Client: The target is a type II toxin-antitoxin system RelE/ParE family toxin from Azospirillum.

Target sequence: MHDLFIKRAAMKSIARQIPAIRNQMMTDLDALAANPDDAALDVEAIVGTGYLRLKFRNPARAFRAIFTRDDGVRVIDVMAVEPRGQAYDVRRLQR

Starting nanobody, numbered sequentially: QVQLVESGGGSVQPGGSLRLSCVVSGYTSSLALAGWFRQVPGKGLEWVSGINLIIDYTYYADSVKGRFTISQDNAKNTVYLQMNSLKPEDTAMYYCAAKEGYSTSFDTFDYWGKGTQVTVSS

Folding the sequences together gives this model.
């Protein structure tokens, strides 16, 4: 089990969503922190970066969480929540 | 600079209800999480409930699920704990706490109130 941290910008993105979507996003992020290796979670590495991407489940499937994972200190740190389909430059998150 | 002031404690018979209030003042726009803790004399501090102030998402300790409800009123900068079906084991000093970042590490908070006493006895 990992501690879950959510950056303020990511939390604001979640807060813009209707309740059904925002509740699903929080459920999936809690599940990610509870077991980051859960095969039921759709997690991919973002090639060439230190970031990972979680595809949320329905009704939030249009969105992704961008996060880092540190198994040494058992932390999941959610940097952004973004719509699917972005040719996304995650270097903005490092600034 | 952030200050938390609890109120609403008191004495009640088992099965009764109380509503605790926590008024938050100072630079409140940076706060992301608030919660309630309690301490029984001779025991350590126990986390009771938490609320994500940004999206209104709530968390409860197993011992209070179904009996307690945490909520907020942003217009009044106030966090509430509605306590129903109170039991003698709920007797404790209740503390409001808050922190600026969102995390599920409920064991560290930045700001604390002075507490309000809740006593449940027949």
């Amino acid at each position: 089990m990992h501690d879950l941290f959510i950056k303020r910008a990511a939390m604001k993105s979640i807060a813009r969503q209707i309740p059904a979507i925002r509740n699903q996003m929080m459920t999936d992020l809690d599940a990610l922190a509870a077991n980051p290796d859960d095969a039921a979670l759709d997690v991919e590495a973002i090639v060439g970066t230190g970031y990972l991407r979680l595809k949320f489940r329905n009704p939030a499937r249009a969105f992704r969480a961008i996060f880092t994972r540190d198994d040494g200190v058992r932390v999941i740190d959610v940097m952004a929540v973004e719509p699917r389909g972005q040719a996304y430059d995650v270097r903005r998150l490092q600034r | 600079q952030v200050q938390l002031v609890e109120s609403g404690g008191g004495s009640v018979q088992p099965g009764g209800s109380l509503r605790l209030s926590c008024v938050v003042s100072g630079y409140t726009s940076s706060l992301a999480l608030a919660g309630w803790f309690r301490q029984v004399p001779g025991k350590g501090l126990e986390w009771v409930s938490g609320i994500n102030l940004i999206i209104d998402y709530t968390y409860y300790a197993d011992s209070v699920k179904g009996r307690f409800t945490i909520s907020q009123d942003n217009a009044k900068n106030t966090v509430y704990l509605q306590m129903n079906s109170l039991k003698p084991e709920d007797t404790a000093m209740y503390y409001c706490a808050a922190k600026e970042g969102y995390s599920t590490s409920f064991d560290t908070f930045d700001y604390w109130g002075k507490g309000t006493q809740v006593t449940v006895s027949s």

Consultant: The structures and binding effects here are model predictions, so experiments might show something different.

Client: What do the nanobody's CDR1 mutations S29D and L31D do?

Consultant: The starting design has no reliable pose, so neither original residue has a known partner. Predicted affinity decreases. The variant cannot be placed reliably either, leaving no contacts to explain the drop.

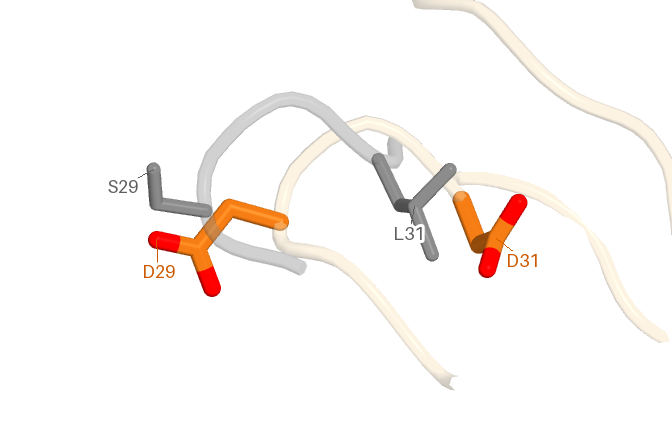
S29D and L31D, with old side chains gray and new ones orange; target residues, blue in these close-ups, are too distant to appear. In every panel, a dashed line is a polar contact in that particular model; only those that persist from model to model count as bonds in the text.

Client: What about G101E and S105Q in CDR3?

Consultant: These also begin without known contacts. Computed binding goes up, and this becomes the parent sequence. E101 forms a salt bridge with the target's K7, while Q105 hydrogen-bonds to target D3 and lies against D3 and F5. The longer polar side chains probably help anchor CDR3, though their contributions cannot be separated.

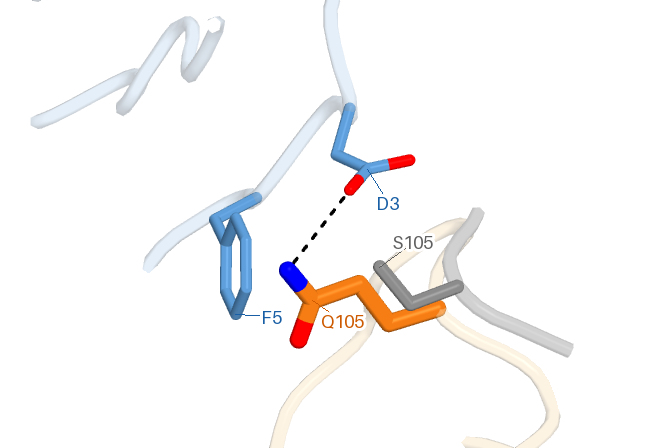
S105Q beside target D3 and F5.

Client: How do S29E in CDR1 and I54L in CDR2 fare?

Consultant: In the parent sequence, S29 has a backbone hydrogen bond to target R8, and I54 touches target M11. Predicted affinity increases sharply, so both mutations are kept. E29 has no lasting contact, but L54 reaches both M11 and A15. The binder's Y57 now meets target M26 and hydrogen-bonds to D30, and E100 gains a backbone hydrogen bond to R8, although the K7 salt bridge goes. Leucine may seat CDR2 better on this helical surface, but E29 could also contribute.

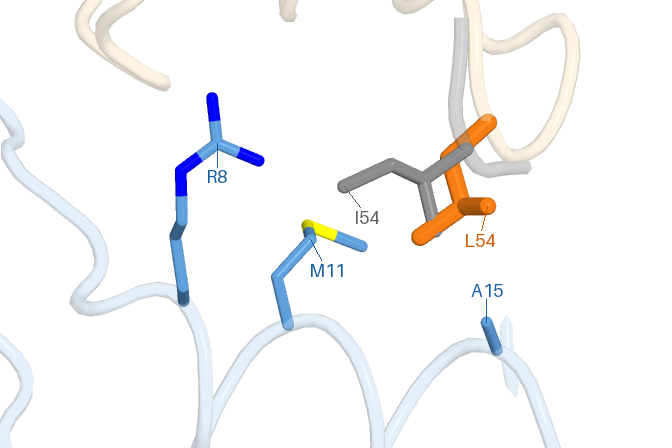
I54L with target R8, M11 and A15.

Client: And E101R with S103W?

Consultant: Both original CDR3 residues rest on target F5. The variant is much less likely to bind, by the model. R101 and W103 still touch F5, and W103 reaches D3, but the binder's Q105 loses its D3 hydrogen bond and F5 contact. The bulky tryptophan may displace it, and the charge reversal may hurt too.

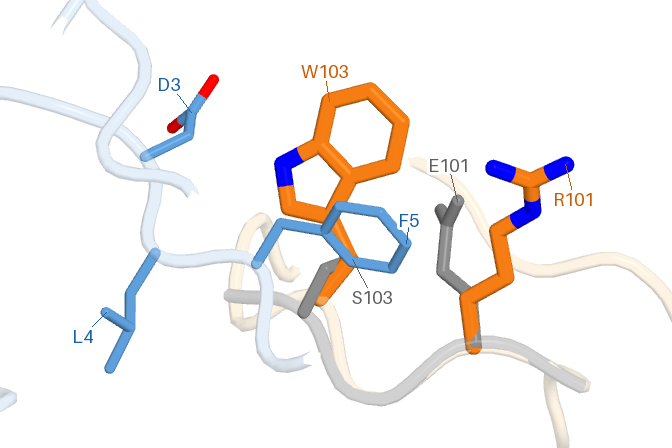
S103W and E101R near target D3, L4 and F5.

Client: What happens with S103V and Q105E?

Consultant: S103 touches target F5, while Q105 contacts F5 and hydrogen-bonds to D3. Computed binding goes down steeply. V103 stays on F5, but E105 keeps only a contact with D3, without the hydrogen bond, and E101 leaves F5. Replacing an amide with a negative charge beside an aspartate plausibly causes repulsion.

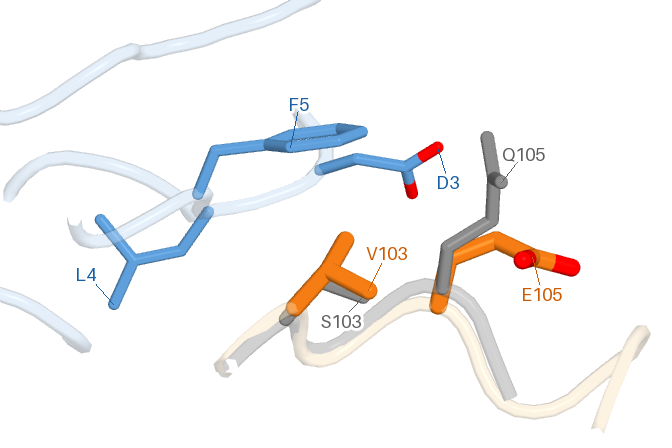
Q105E and S103V by target D3, L4 and F5.

Client: What does the round with A32L and L54W show?

Consultant: A32, in CDR1, only grazes target R8, and L54 lies on M11 and A15. Predicted affinity is essentially unchanged, and the parent sequence stays. L32 reaches M11, while W54 meets R8, M11 and K12. The binder's Y102 gains L4 and M26 but loses R8, I55 leaves M11, and E101 leaves F5. The extra bulk seems to trade contacts without improving the fit.

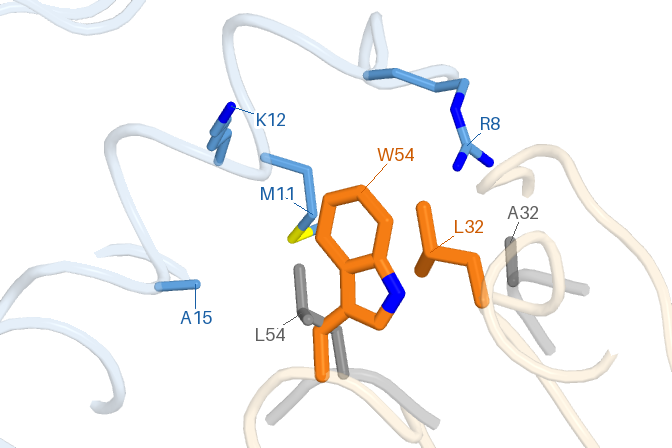
L54W and A32L among target R8, M11, K12 and A15.

Client: How about Y102V and S103N?

Consultant: Y102 pairs backbone to backbone with target I6 and packs against I6, R8 and M11, while S103 touches F5. The pair is expected to reduce affinity greatly. V102 keeps the backbone bond but misses R8, and N103 remains on F5. Contacts between binder L54 and A15, E101 and F5, and T104's packing against L4 disappear. Valine may fill the space poorly, though asparagine could share the blame.

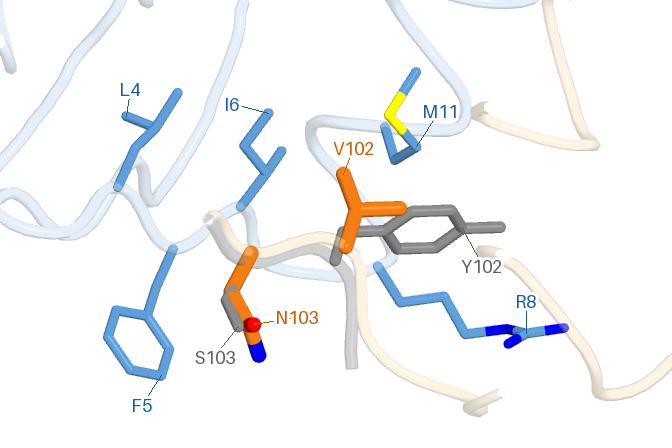
Y102V and S103N with target L4, F5, I6, R8 and M11.

Client: What comes of K99Q and E101Y?

Consultant: In CDR3, K99 has no stable partner on the target, and E101 touches F5. Predicted affinity decreases markedly, and no dependable pose remains. Either mutation might disturb the loop's shape, but there are no contacts to confirm that.

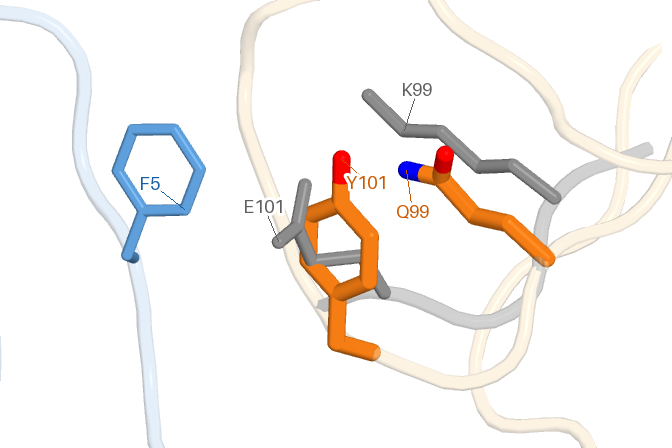
E101Y and K99Q near target F5.

Client: And A32V with Q105N?

Consultant: A32 brushes target R8, while Q105 hydrogen-bonds to D3 and contacts D3 and F5. This variant is less likely to bind, by the model. V32 sits against R8, but N105 hardly reaches D3. The binder's Y57 switches its hydrogen bond from D30 to N23, L54 leaves A15, and E29 replaces E100 in backbone bonding to R8. Asparagine is probably too short to do glutamine's job.

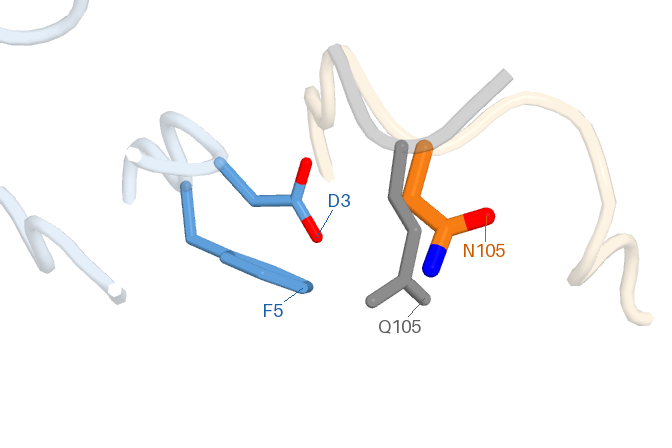
Q105N beside target D3 and F5.

Client: What follows from L54F and T104H?

Consultant: L54 covers target M11 and A15. T104 pairs its backbone with target L4, makes a further hydrogen bond to that backbone, and packs against the residue. Computed binding goes down heavily, with no trustworthy pose. Since position 54 accepted tryptophan alongside A32L, histidine is the likelier culprit, perhaps disrupting the close fit along the target's strand.

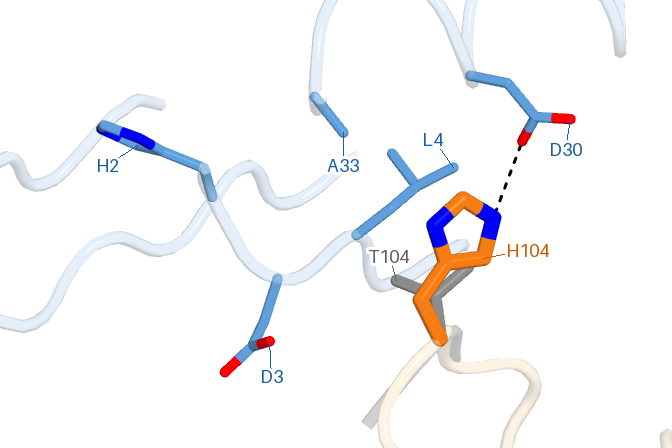
T104H with target H2, D3, L4, D30 and A33.

Client: What about L33F in CDR1 and D107R in CDR3?

Consultant: Neither original residue holds a steady contact with the target. The mutations are expected to enhance affinity, and both enter the parent sequence. R107 forms a salt bridge with target D3, while Q105 gives up its hydrogen bond there. F33 stays off the target. Swapping a negative charge for a positive one near D3 is the likeliest reason, although an indirect effect of F33 is possible.

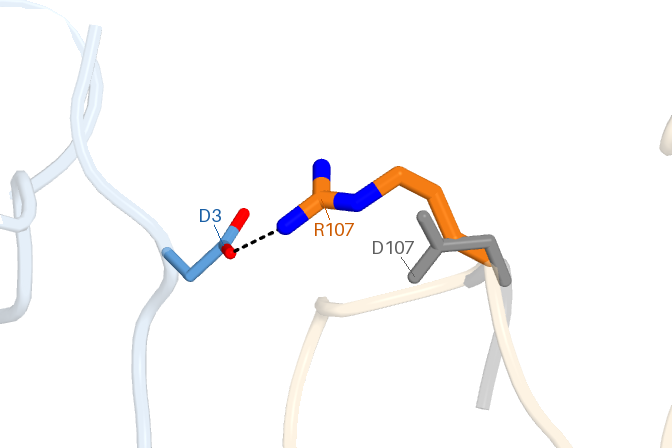
D107R and target D3.

Client: How does a round with L54S and Y57F in CDR2 go?

Consultant: L54 rests on target M11 and A15, while Y57 touches M26 and hydrogen-bonds to D30. Predicted affinity decreases. S54 only skims M11, and F57 contacts N23 and M26 but has no hydroxyl for D30. Binder Y102 gains packing against I6, which apparently cannot offset the lost nonpolar surface and hydrogen bond.

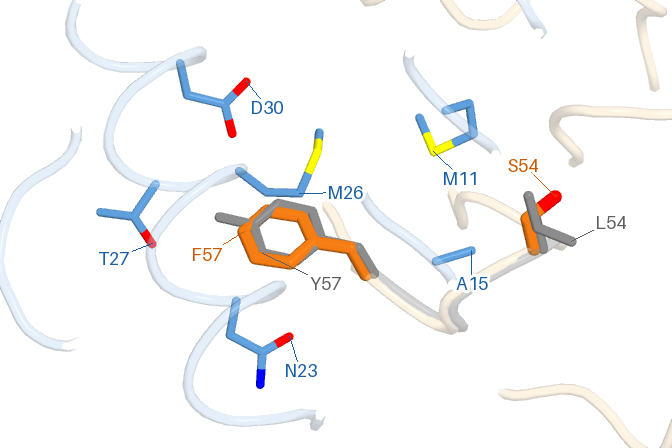
Y57F and L54S with target M11, A15, N23, M26, T27 and D30.

Client: And I55F with Y102L?

Consultant: I55, in CDR2, nestles among target M11, A15, R22 and M26. Y102 has its backbone bond to I6 and touches R8 and M11. The model makes this variant far less likely to bind, and its placement is uncertain. Phenylalanine may crowd the space between the helices, or leucine may be a poor substitute for tyrosine's ring.

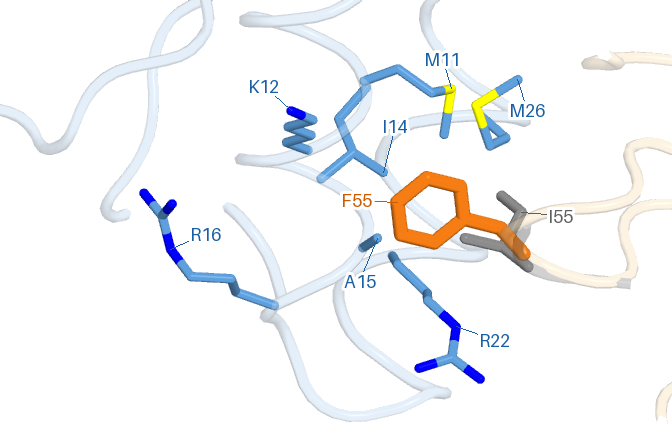
The I55F variant laid onto the parent sequence's pose, with target residues including M11, A15, R22 and M26.

Client: What do L54W and T104R do together?

Consultant: L54 contacts target M11 and A15, and T104 hydrogen-bonds and packs with L4. Computed binding goes down drastically, leaving no reliable pose. W54 was tolerated in an earlier combination, so suspicion again falls on losing the compact threonine.

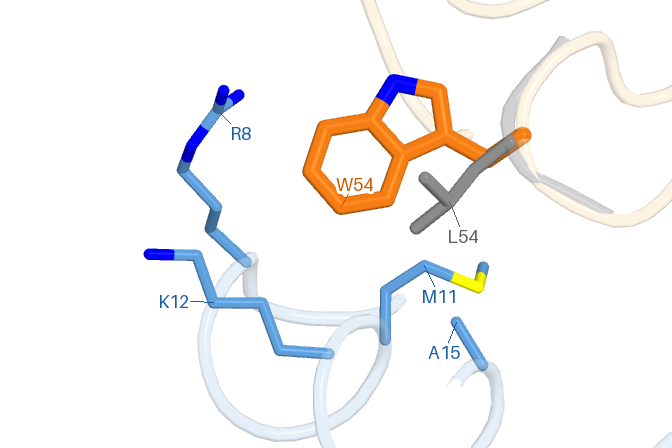
L54W near target R8, M11, K12 and A15.

Client: What about Y57W alone?

Consultant: Y57 lies against target M26 and hydrogen-bonds to D30. Predicted affinity increases, and the mutation joins the parent sequence. W57 retains both interactions and adds N23, while binder Y102 gains packing against I6. The indole probably suits this helix because it offers a broader surface and still donates a hydrogen bond.

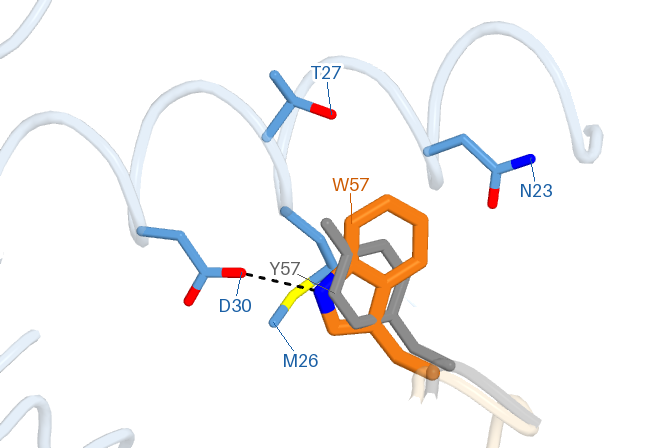
Y57W with target N23, M26, T27 and D30.

Client: And Y59F, also in CDR2?

Consultant: Y59 touches target D30 and hydrogen-bonds to it. This mutation is expected to reduce affinity greatly. F59 has no persistent contact, W57 loses its D30 bond, L54 leaves A15, and E100 loses its backbone bond to R8. E101 regains the K7 salt bridge and Y102 reaches M26, but these apparently do not compensate. Only a hydroxyl has been removed, which suggests it holds CDR2 in place.

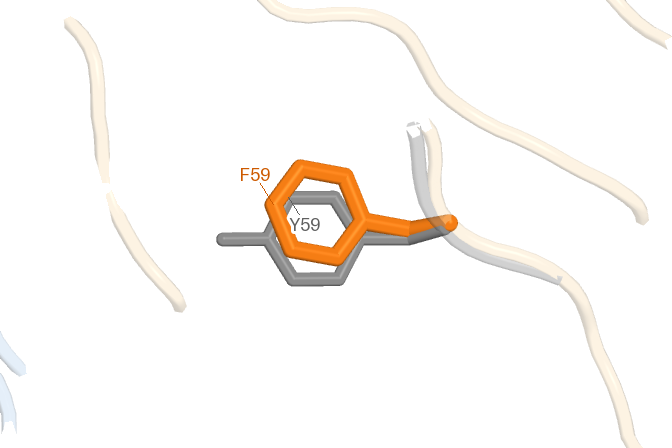
Y59F, with the old binder laid onto the new pose and no target residue near enough to draw.

Client: Which design comes out best?

Consultant: It is the one carrying S29E, L33F, I54L, Y57W, G101E, S105Q and D107R. Its predicted affinity is far above the starting design's, and its modelled interface is confident.

Final sequence: QVQLVESGGGSVQPGGSLRLSCVVSGYTESLAFAGWFRQVPGKGLEWVSGINLLIDWTYYADSVKGRFTISQDNAKNTVYLQMNSLKPEDTAMYYCAAKEEYSTQFRTFDYWGKGTQVTVSS

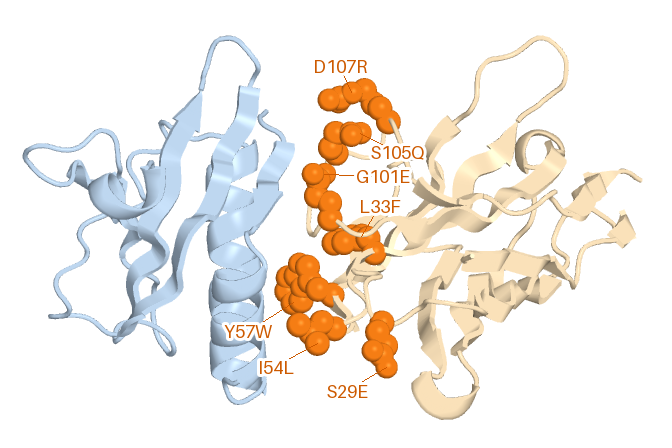
The final complex, with the target pale blue, the binder pale orange and side chains changed from the start as orange spheres.

Client: So what does this target want from a binder?

Consultant: The predictions favor a CDR3 that runs along the target's strand from D3 to I6, with backbone pairing through aromatic Y102 and compact T104. E101, small S103 and the long neutral amide of Q105 surround target F5, and positive R107 meets D3. Binder S30 and E100 add backbone hydrogen bonds to R8.

On the target's helices, they favor aliphatic L54 and I55 over M11 and A15, with I55 extending to R22 and M26. Target D30 is best served by aromatic hydrogen-bond donors, W57 and Y59.

They argue most directly against removing Y59's hydroxyl. From paired mutations, and so less certainly, they also disfavor negative charge near D3, larger residues at binder positions 55, 103 and 104, smaller ones at 54, 102 and 105, and arginine or tyrosine at 101.